# Designing a minibinder for a UspA domain-containing protein

Our target is a UspA domain-containing protein from Actinomycetes.

Target sequence: MTKTIVVGVDDSETASAAARKAAELAHALGGELHVLSAYGKFETETFRSGSEEIQFTTEKDANDVASSVVDGLRRDFPDLNLTYAPMEGKPGEALVQAAERLGADVIVVGNKRVQGIARVLGSIARDVAAHAPCDVYVAHTHQRR

Starting minibinder: SRKKREVIEILKRLAKFYRKHPKWHRIIRYYIKQVKKAKSLEEIEKLLEELEEAVKSRPSLLRVVKFLIKIIRRQ

Predicted starting complex, target first:
């Protein structure tokens, strides 16, 4: 039975480290990894000069974030079944909804130490843990001091 | 110049787009400031080429920066 792993990313080092741990897990299980980036609310800009124009959207920007993470992972995991997509909504809620839709076996979330205080479960990790349809793997992404 | 104004206007709208992303908001605001100080289109082009390198891993941003460079280079 192929295991389906999902991970939510932004362009932080914590997210990149969590995605790598998710890839290691998916690789070890012979499963697949979906890398997802939430964009919150859909927004668009159209930039014009003369007769030319380009469009810029929150959805495409989030797609770029997920794509960049996957490109990096493919170098270290060339045979891993990797996909990426943007997702609308708040990160925790969007990730849980995506996990439901994909039939995910594990949601991977990163967690980082706040300097000078004890480690606190971040708001995204709390939302996911409270509502996840499956196992949640909290990846600790930097060394304790 | 008109080209300088267009570049600054687009960068300001891009900064607003990233208003809740401190890293990119700060980087874009820095380049707005540098472009405002520039005394030639050649200086602006060089600044935009620096920004192009900084955003090359982010295709949507890269497309906007390439669009800005095209504005500067257009005859």
């Amino acid at each position: 039975m192929t295991k389906t792993i999902v991970v939510g990313v932004d362009d932080s080092e914590t997210a990149s480290a969590a995605a790598r741990k998710a890839a290691e897990l998916a690789h070890a299980l012979g499963g697949e990894l979906h890398v997802l980036s939430a964009y919150g609310k859909f927004e668009t800009e159209t930039f014009r000069s003369g007769s030319e124009e380009i469009q810029f959207t929150t959805e495409k920007d989030a797609n770029d974030v997920a794509s960049s993470v996957v490109d990096g992972l493919r170098r270290d995991f060339p045979d891993l079944n990797l996909t990426y997509a943007p997702m609308e909504g708040k990160p925790g809620e969007a990730l849980v909804q995506a996990a439901e839709r994909l039939g995910a076996d594990v949601i991977v979330v990163g967690n980082k130490r706040v300097q000078g205080i004890a480690r606190v479960l971040g708001s995204i990790a709390r939302d996911v843990a409270a509502h996840a349809p499956c196992d949640v793997y909290v990846a600790h992404t930097h060394q304790r001091r | 110049s008109r080209k300088k104004r267009e570049v600054i206007e687009i960068l300001k709208r891009l900064a607003k787009f990233y208003r809740k992303h401190p890293k990119w908001h700060r980087i874009i605001r820095y380049y707005i400031k540098q472009v405002k100080k520039a005394k030639s289109l050649e200086e602006i082009e060089k600044l935009l080429e620096e920004l192009e390198e900084a955003v090359k891993s982010r295709p949507s941003l890269l497309r906007v920066v390439k669009f800005l460079i095209k504005i500067i280079r257009r005859q």

All the structures and outcomes we discuss are computed, and none has been measured.

## Where a binder loop enters helix 4

We begin with leucine in place of Arg58, a binder loop residue that forms salt bridges with the target's Asp11 and Asp61. The variant ranks worse than the starting design, which remains our reference. Leucine only grazes the target's Asp64 and Val65, and both salt bridges are gone. The likely problem is that a greasy side chain has no charge to offer this acidic patch.

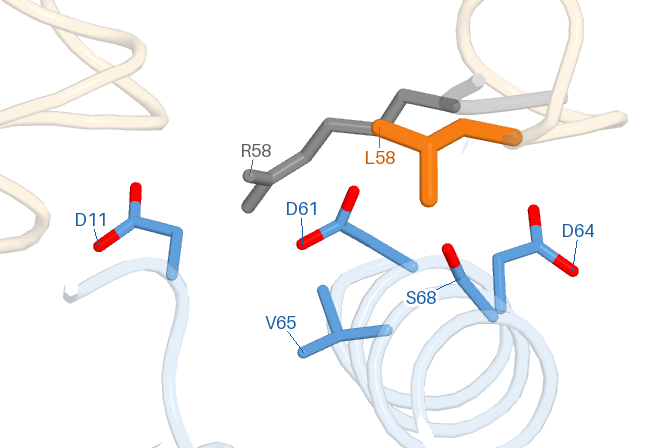
Leucine in place of binder Arg58, near target Asp11, Asp61, Asp64 and Val65, with the old side chain gray, the new one orange and target residues blue. These views use one predicted model apiece and draw its polar contacts as dashes; a bond that most other predictions lack is treated as absent in the text.

One position along, we have leucine in place of Pro59, which rests against the target's Asp64 at the start of binder helix 4. The modelled interaction gets stronger, and this variant becomes the reference. Leucine touches the same aspartate, so the more visible changes lie elsewhere: binder Arg63 gains a salt bridge to Asp64, and binder Arg74 a hydrogen bond to the backbone of target Ser49, while a little packing is lost. Perhaps releasing proline's backbone constraint lets the helix settle differently.

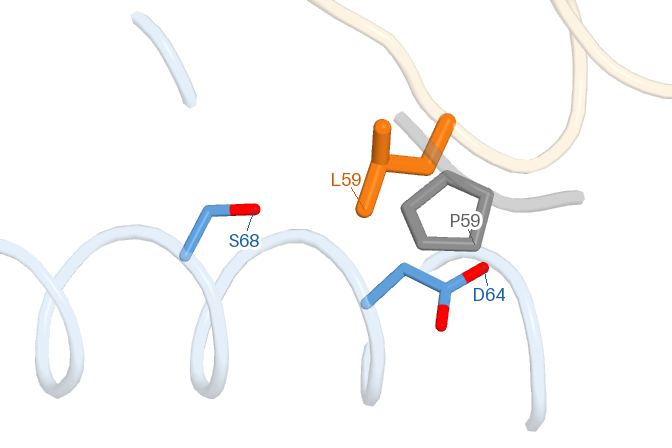
Leucine in place of binder Pro59, with target Asp64 and Ser68.

With Leu59 carried forward, consider lysine in place of Arg58. In the reference, the arginine bridges to target Asp11 and Asp61 and also leans on Val65. This mutation is expected to reduce affinity. Lysine keeps both salt bridges, but the Val65 contact disappears, and binder Phe17 loses touch with target Glu43, Thr44 and Glu45. So charge alone seems insufficient, and arginine's reach and broad, flat tip may matter too.

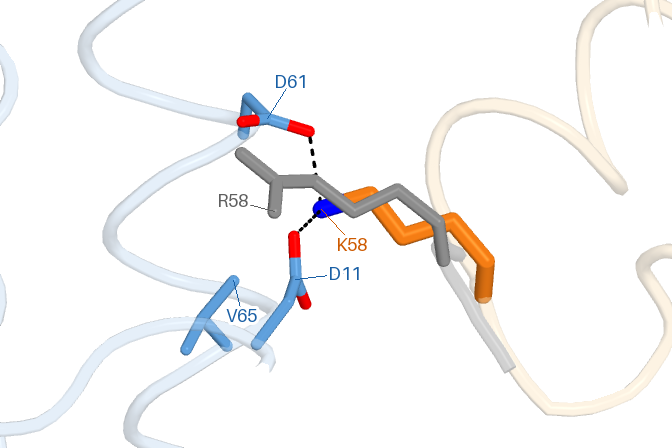
Lysine in place of binder Arg58, with target Asp11, Asp61 and Val65.

Now take asparagine in place of Ser60. This helix 4 serine nestles against the target's Phe56 and Asp61 and hydrogen bonds to its Asp64. The variant ranks far worse. Asparagine keeps the same packing partners, but its hydrogen bond goes to Asp61 instead, and binder Tyr18 loses contact with Phe56. Even a modest increase in size may crowd this spot, and the bond to Asp64 may be hard to replace.

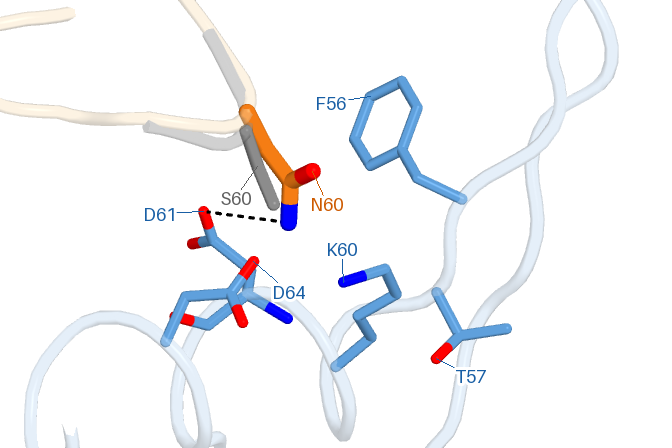
Asparagine in place of binder Ser60, with target Phe56, Asp61 and Asp64.

What about lysine in place of Ser60, at that same spot beside target Phe56, Asp61 and Asp64? The modelled interaction gets much weaker. The binder can no longer be placed reliably on the target, so we have no contacts to interpret. A positive charge would seem to suit the aspartates, but there is probably too little room for so long a side chain.

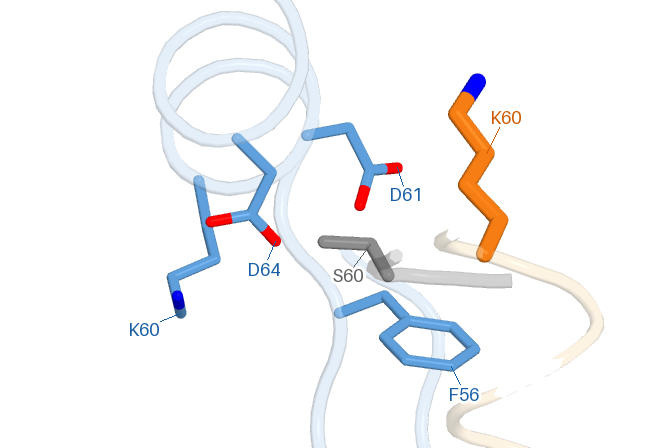
Lysine in place of binder Ser60, with target Phe56, Lys60, Asp61 and Asp64.

## The face of helix 4

Farther along the helix comes methionine in place of Phe67, whose ring lies across the target's strand residues Phe47, Arg48, Glu52, Glu53 and Ile54. We get a variant that ranks worse. Methionine still reaches Phe47, Glu52 and Ile54 and picks up Ser49, but it gives up Arg48 and Glu53. A flexible chain probably covers this surface less well than a flat, rigid ring.

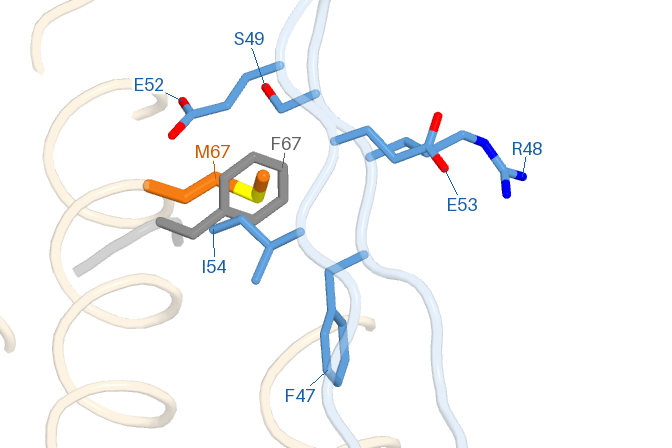
Methionine in place of binder Phe67, with target Phe47, Arg48, Ser49, Glu52, Glu53 and Ile54.

Back near the start of the helix, we have tyrosine in place of Ser60, the residue that touches target Phe56 and Asp61 and bonds to Asp64. Affinity is expected to fall sharply. Tyrosine contacts the target's Phe56, Lys60 and Asp61 and hydrogen bonds to the backbone of Gln55, but it makes no bond to Asp64. Asparagine, lysine and tyrosine differ widely in chemistry, yet all are larger than serine, which suggests that space is the constraint.

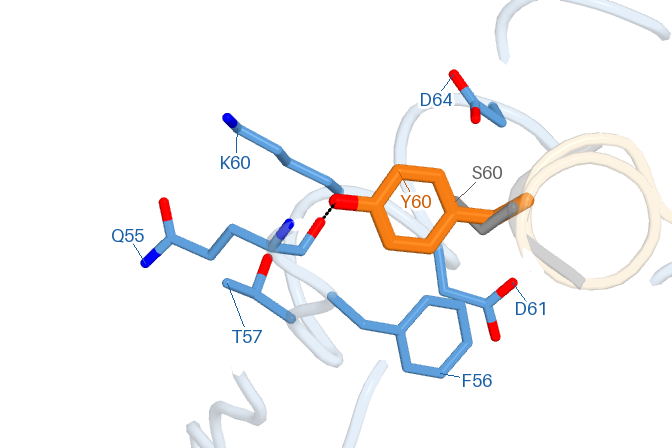
Tyrosine in place of binder Ser60, with target Gln55, Phe56, Lys60, Asp61 and Asp64.

A turn later is tyrosine in place of Arg63. This binder arginine has mixed surroundings, with a salt bridge to target Asp64 and the like charge of target Lys60 close by. The modelled interaction weakens. Tyrosine lies against target Ile54 instead, removing both the repulsion and the salt bridge. Apparently the bridge is worth more than that relief and the new packing together.

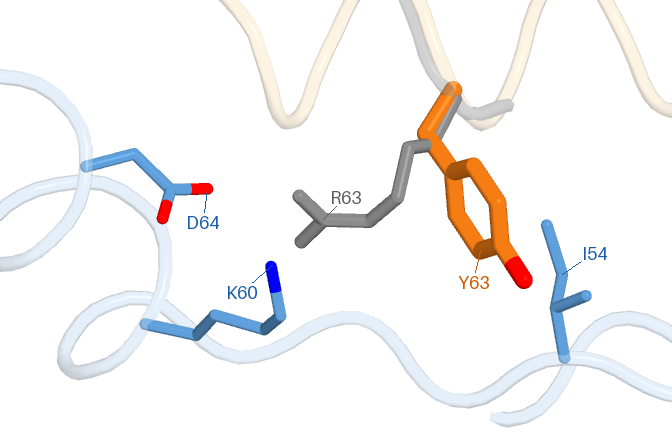
Tyrosine in place of binder Arg63, with target Ile54, Lys60 and Asp64.

## Helix 1 and the target's strand

We cross to binder helix 1 for proline in place of Glu6, which hydrogen bonds to the target's Ser49. The variant ranks about the same, and we keep the reference. Proline makes no lasting contact with the target, so that peripheral hydrogen bond seems to contribute little. Proline often disrupts a helix, but a position this near the start of the chain may be forgiving.

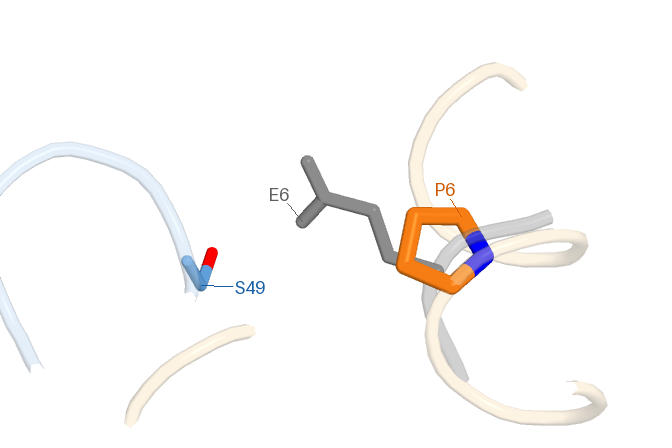
Proline in place of binder Glu6, with target Ser49.

Next is glutamate in place of Ile10, a helix 1 residue that sits against the ring of target Phe47. Here the ranking is far worse. Glutamate still touches Phe47 and adds a hydrogen bond to the backbone of target Arg48. However, the binder's Arg13 loses its bond to the target's Thr46 backbone, and its Leu14 and Phe17 lose contact with Phe56 and Glu43, respectively. Putting a carboxylate in a hydrophobic contact probably carries a cost, since it must shed water, and also seems to unsettle its neighbours.

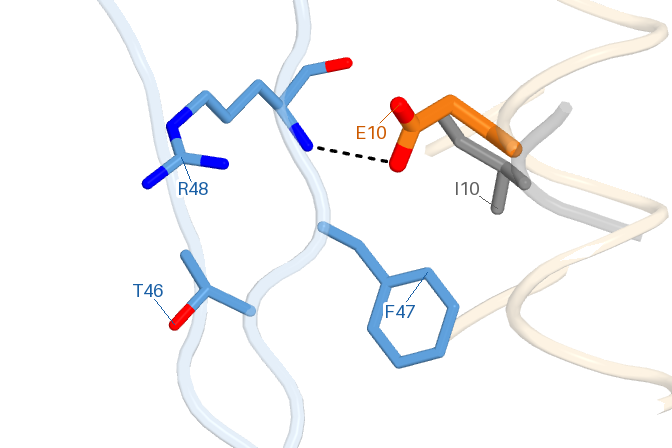
Glutamate in place of binder Ile10, with target Thr46, Phe47 and Arg48.

## From the loop to the end of helix 4

We return to the binder's loop with isoleucine in place of Arg58, the partner of target Asp11, Asp61 and Val65. This mutation is expected to reduce affinity greatly. Isoleucine keeps only the Val65 contact. Set beside leucine and lysine, the result suggests that this site needs both charge pairing and a good fit, and of the residues tried, arginine combines them best.

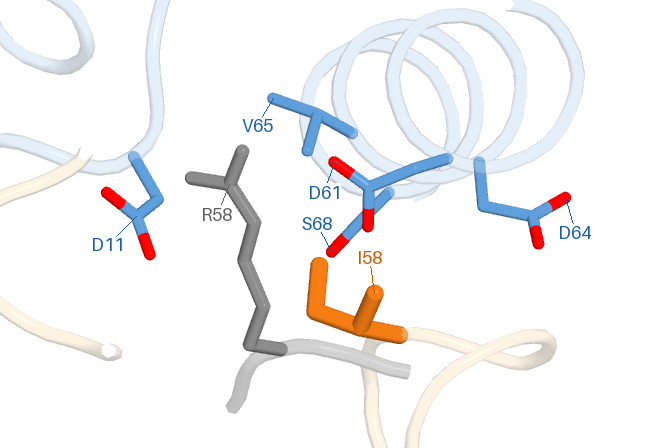
Isoleucine in place of binder Arg58, with target Asp11, Asp61, Asp64 and Val65.

In the middle of helix 4, consider phenylalanine in place of Val64, which touches the target's Phe47 and Phe56. The variant ranks worse. The ring keeps both partners and extends to target Ile54 and Gln55, but binder Ser60 loses contact with Phe56, and binder Phe17 with target Thr44 and Thr58. The extra bulk may act as a wedge, gaining contacts for itself while easing other residues away.

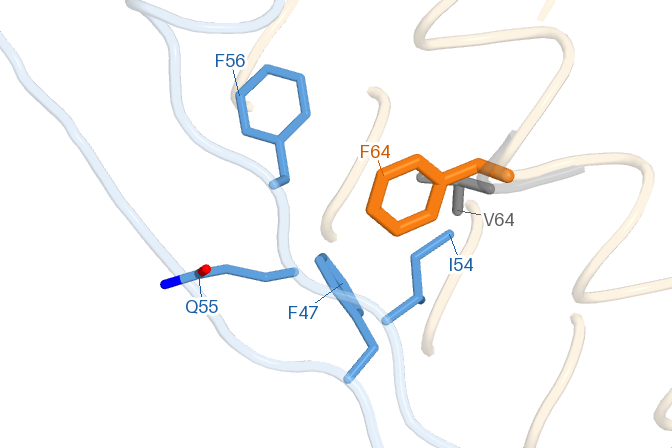
Phenylalanine in place of binder Val64, with target Phe47, Ile54, Gln55 and Phe56.

Toward the end of the helix, we have valine in place of Ile71, which rests on target Ser49. The modelled interaction is essentially unchanged, and the reference stands. Valine makes the same contact, so isoleucine's extra carbon appears to add little at this edge.

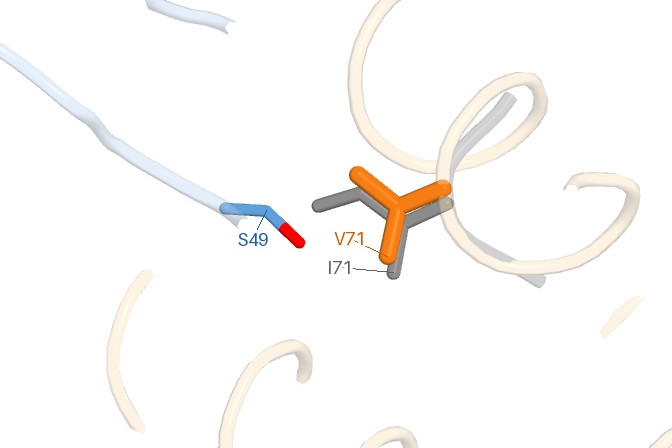
Valine in place of binder Ile71, with target Ser49.

Next door is alanine in place of Lys70, a binder residue that lies along target Glu52 and forms a salt bridge with it. No appreciable change in affinity is expected, so the reference keeps its lysine. Alanine has no persistent contact with the target. This bridge is probably exposed enough that water competes for both charges, a reminder that salt bridges can differ greatly in value.

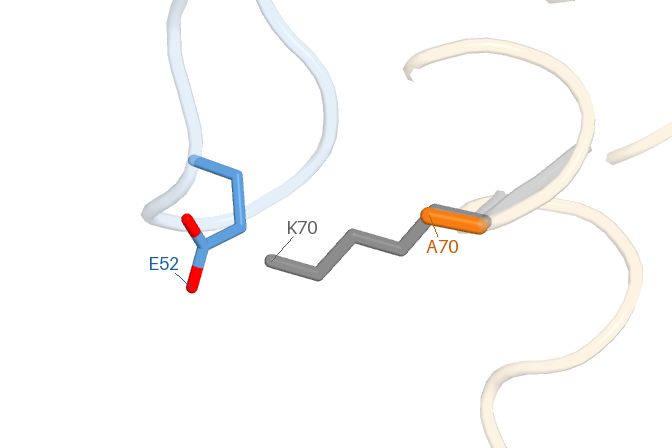
Alanine in place of binder Lys70, with target Glu52.

Then comes valine in place of Phe67, the ring spanning target Phe47, Arg48, Glu52, Glu53 and Ile54. The modelled interaction becomes far weaker. Valine reaches only Ile54, and binder Arg74 loses its bond to the backbone of target Ser49. With methionine costing less and valine more, the likely requirement is broad coverage of this surface.

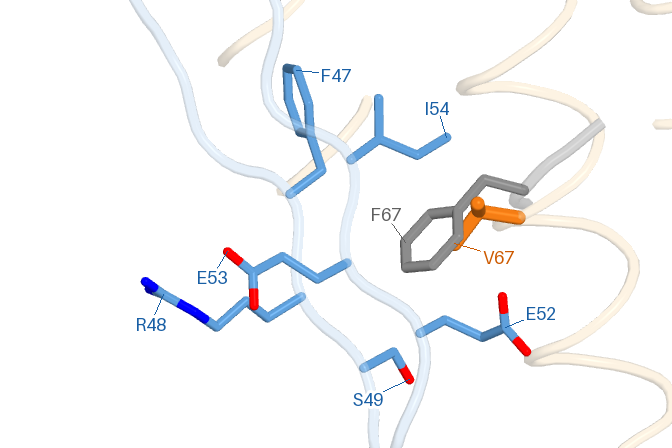
Valine in place of binder Phe67, with target Phe47, Arg48, Glu52, Glu53 and Ile54.

## Helix 1 beside the target's phenylalanines

On helix 1 again, take leucine in place of Phe17, which touches the target's Glu43, Thr44, Glu45, Phe56 and Thr58. The mutation is expected to enhance affinity, and this variant becomes the reference. Leucine keeps Glu45 and Phe56, leaves the other, polar partners and gains target Phe47, while binder Leu14 loses contact with Phe56. The smaller side chain may fit more neatly against the target's aromatic rings, although the contacts alone do not settle the reason.

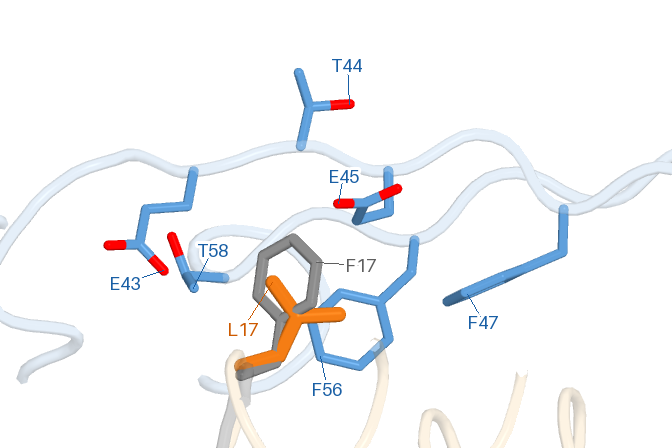
Leucine in place of binder Phe17, with target Glu43, Thr44, Glu45, Phe47, Phe56 and Thr58.

With Leu17 and Leu59 both present, we look at arginine in place of Leu14, a helix 1 residue that now only brushes target Phe47. The variant ranks far worse. Arginine forms salt bridges with target Glu45 and Asp61 and contacts Phe47 and Phe56, but binder Leu17 loses Glu45 and Phe56, and binder Tyr18 also loses Phe56. The long, charged side chain seems to intrude on the hydrophobic cluster, displacing contacts worth more than its own.

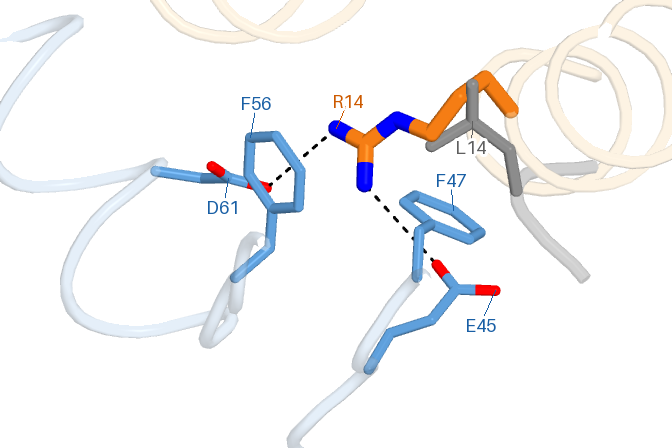
Arginine in place of binder Leu14, with target Glu45, Phe47, Phe56 and Asp61.

## What this target wants

The best design carries leucine in place of Pro59 and leucine in place of Phe17. It ranks far better than the starting design, and its interface is predicted with confidence.

Final sequence: SRKKREVIEILKRLAKLYRKHPKWHRIIRYYIKQVKKAKSLEEIEKLLEELEEAVKSRLSLLRVVKFLIKIIRRQ

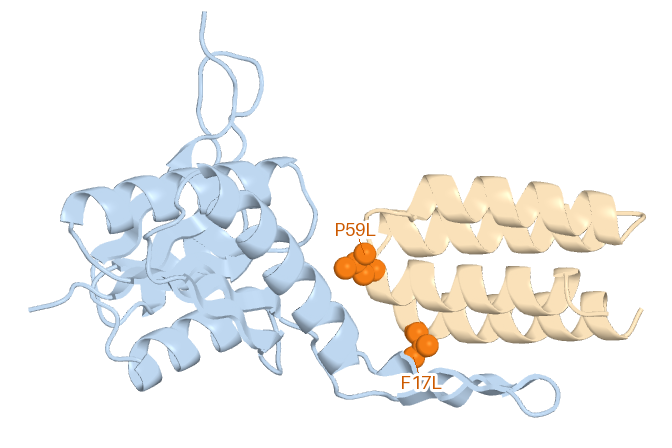
The final complex, with the target pale blue, the binder pale orange and the side chains that differ from the start shown as orange spheres.

The predictions favor a well-fitted hydrophobic surface over the target's Phe47, Ile54 and Phe56. On the binder, that means isoleucine at 10, leucine at 14 and 17, a compact valine at 64 and a broad aromatic ring at 67. Binder Tyr18 and Arg13 also contact this region and bond to target Asp61 and Glu45, respectively, though neither was varied.

Against the target's acidic patch of Asp11, Asp61 and Asp64, they favor arginine at binder positions 58 and 63, leucine over proline at 59, and a small serine at 60 that can hydrogen bond to Asp64. Binder positions 6, 70 and 71, at the edge near target Ser49 and Glu52, tolerate the mutations tried.

Finally, the predictions argue against charges at binder positions 10 and 14, extra bulk at 60 and 64, a smaller side chain at 67, and giving up either arginine at the acidic patch. They favor a new contact only when the surrounding interface can accommodate it.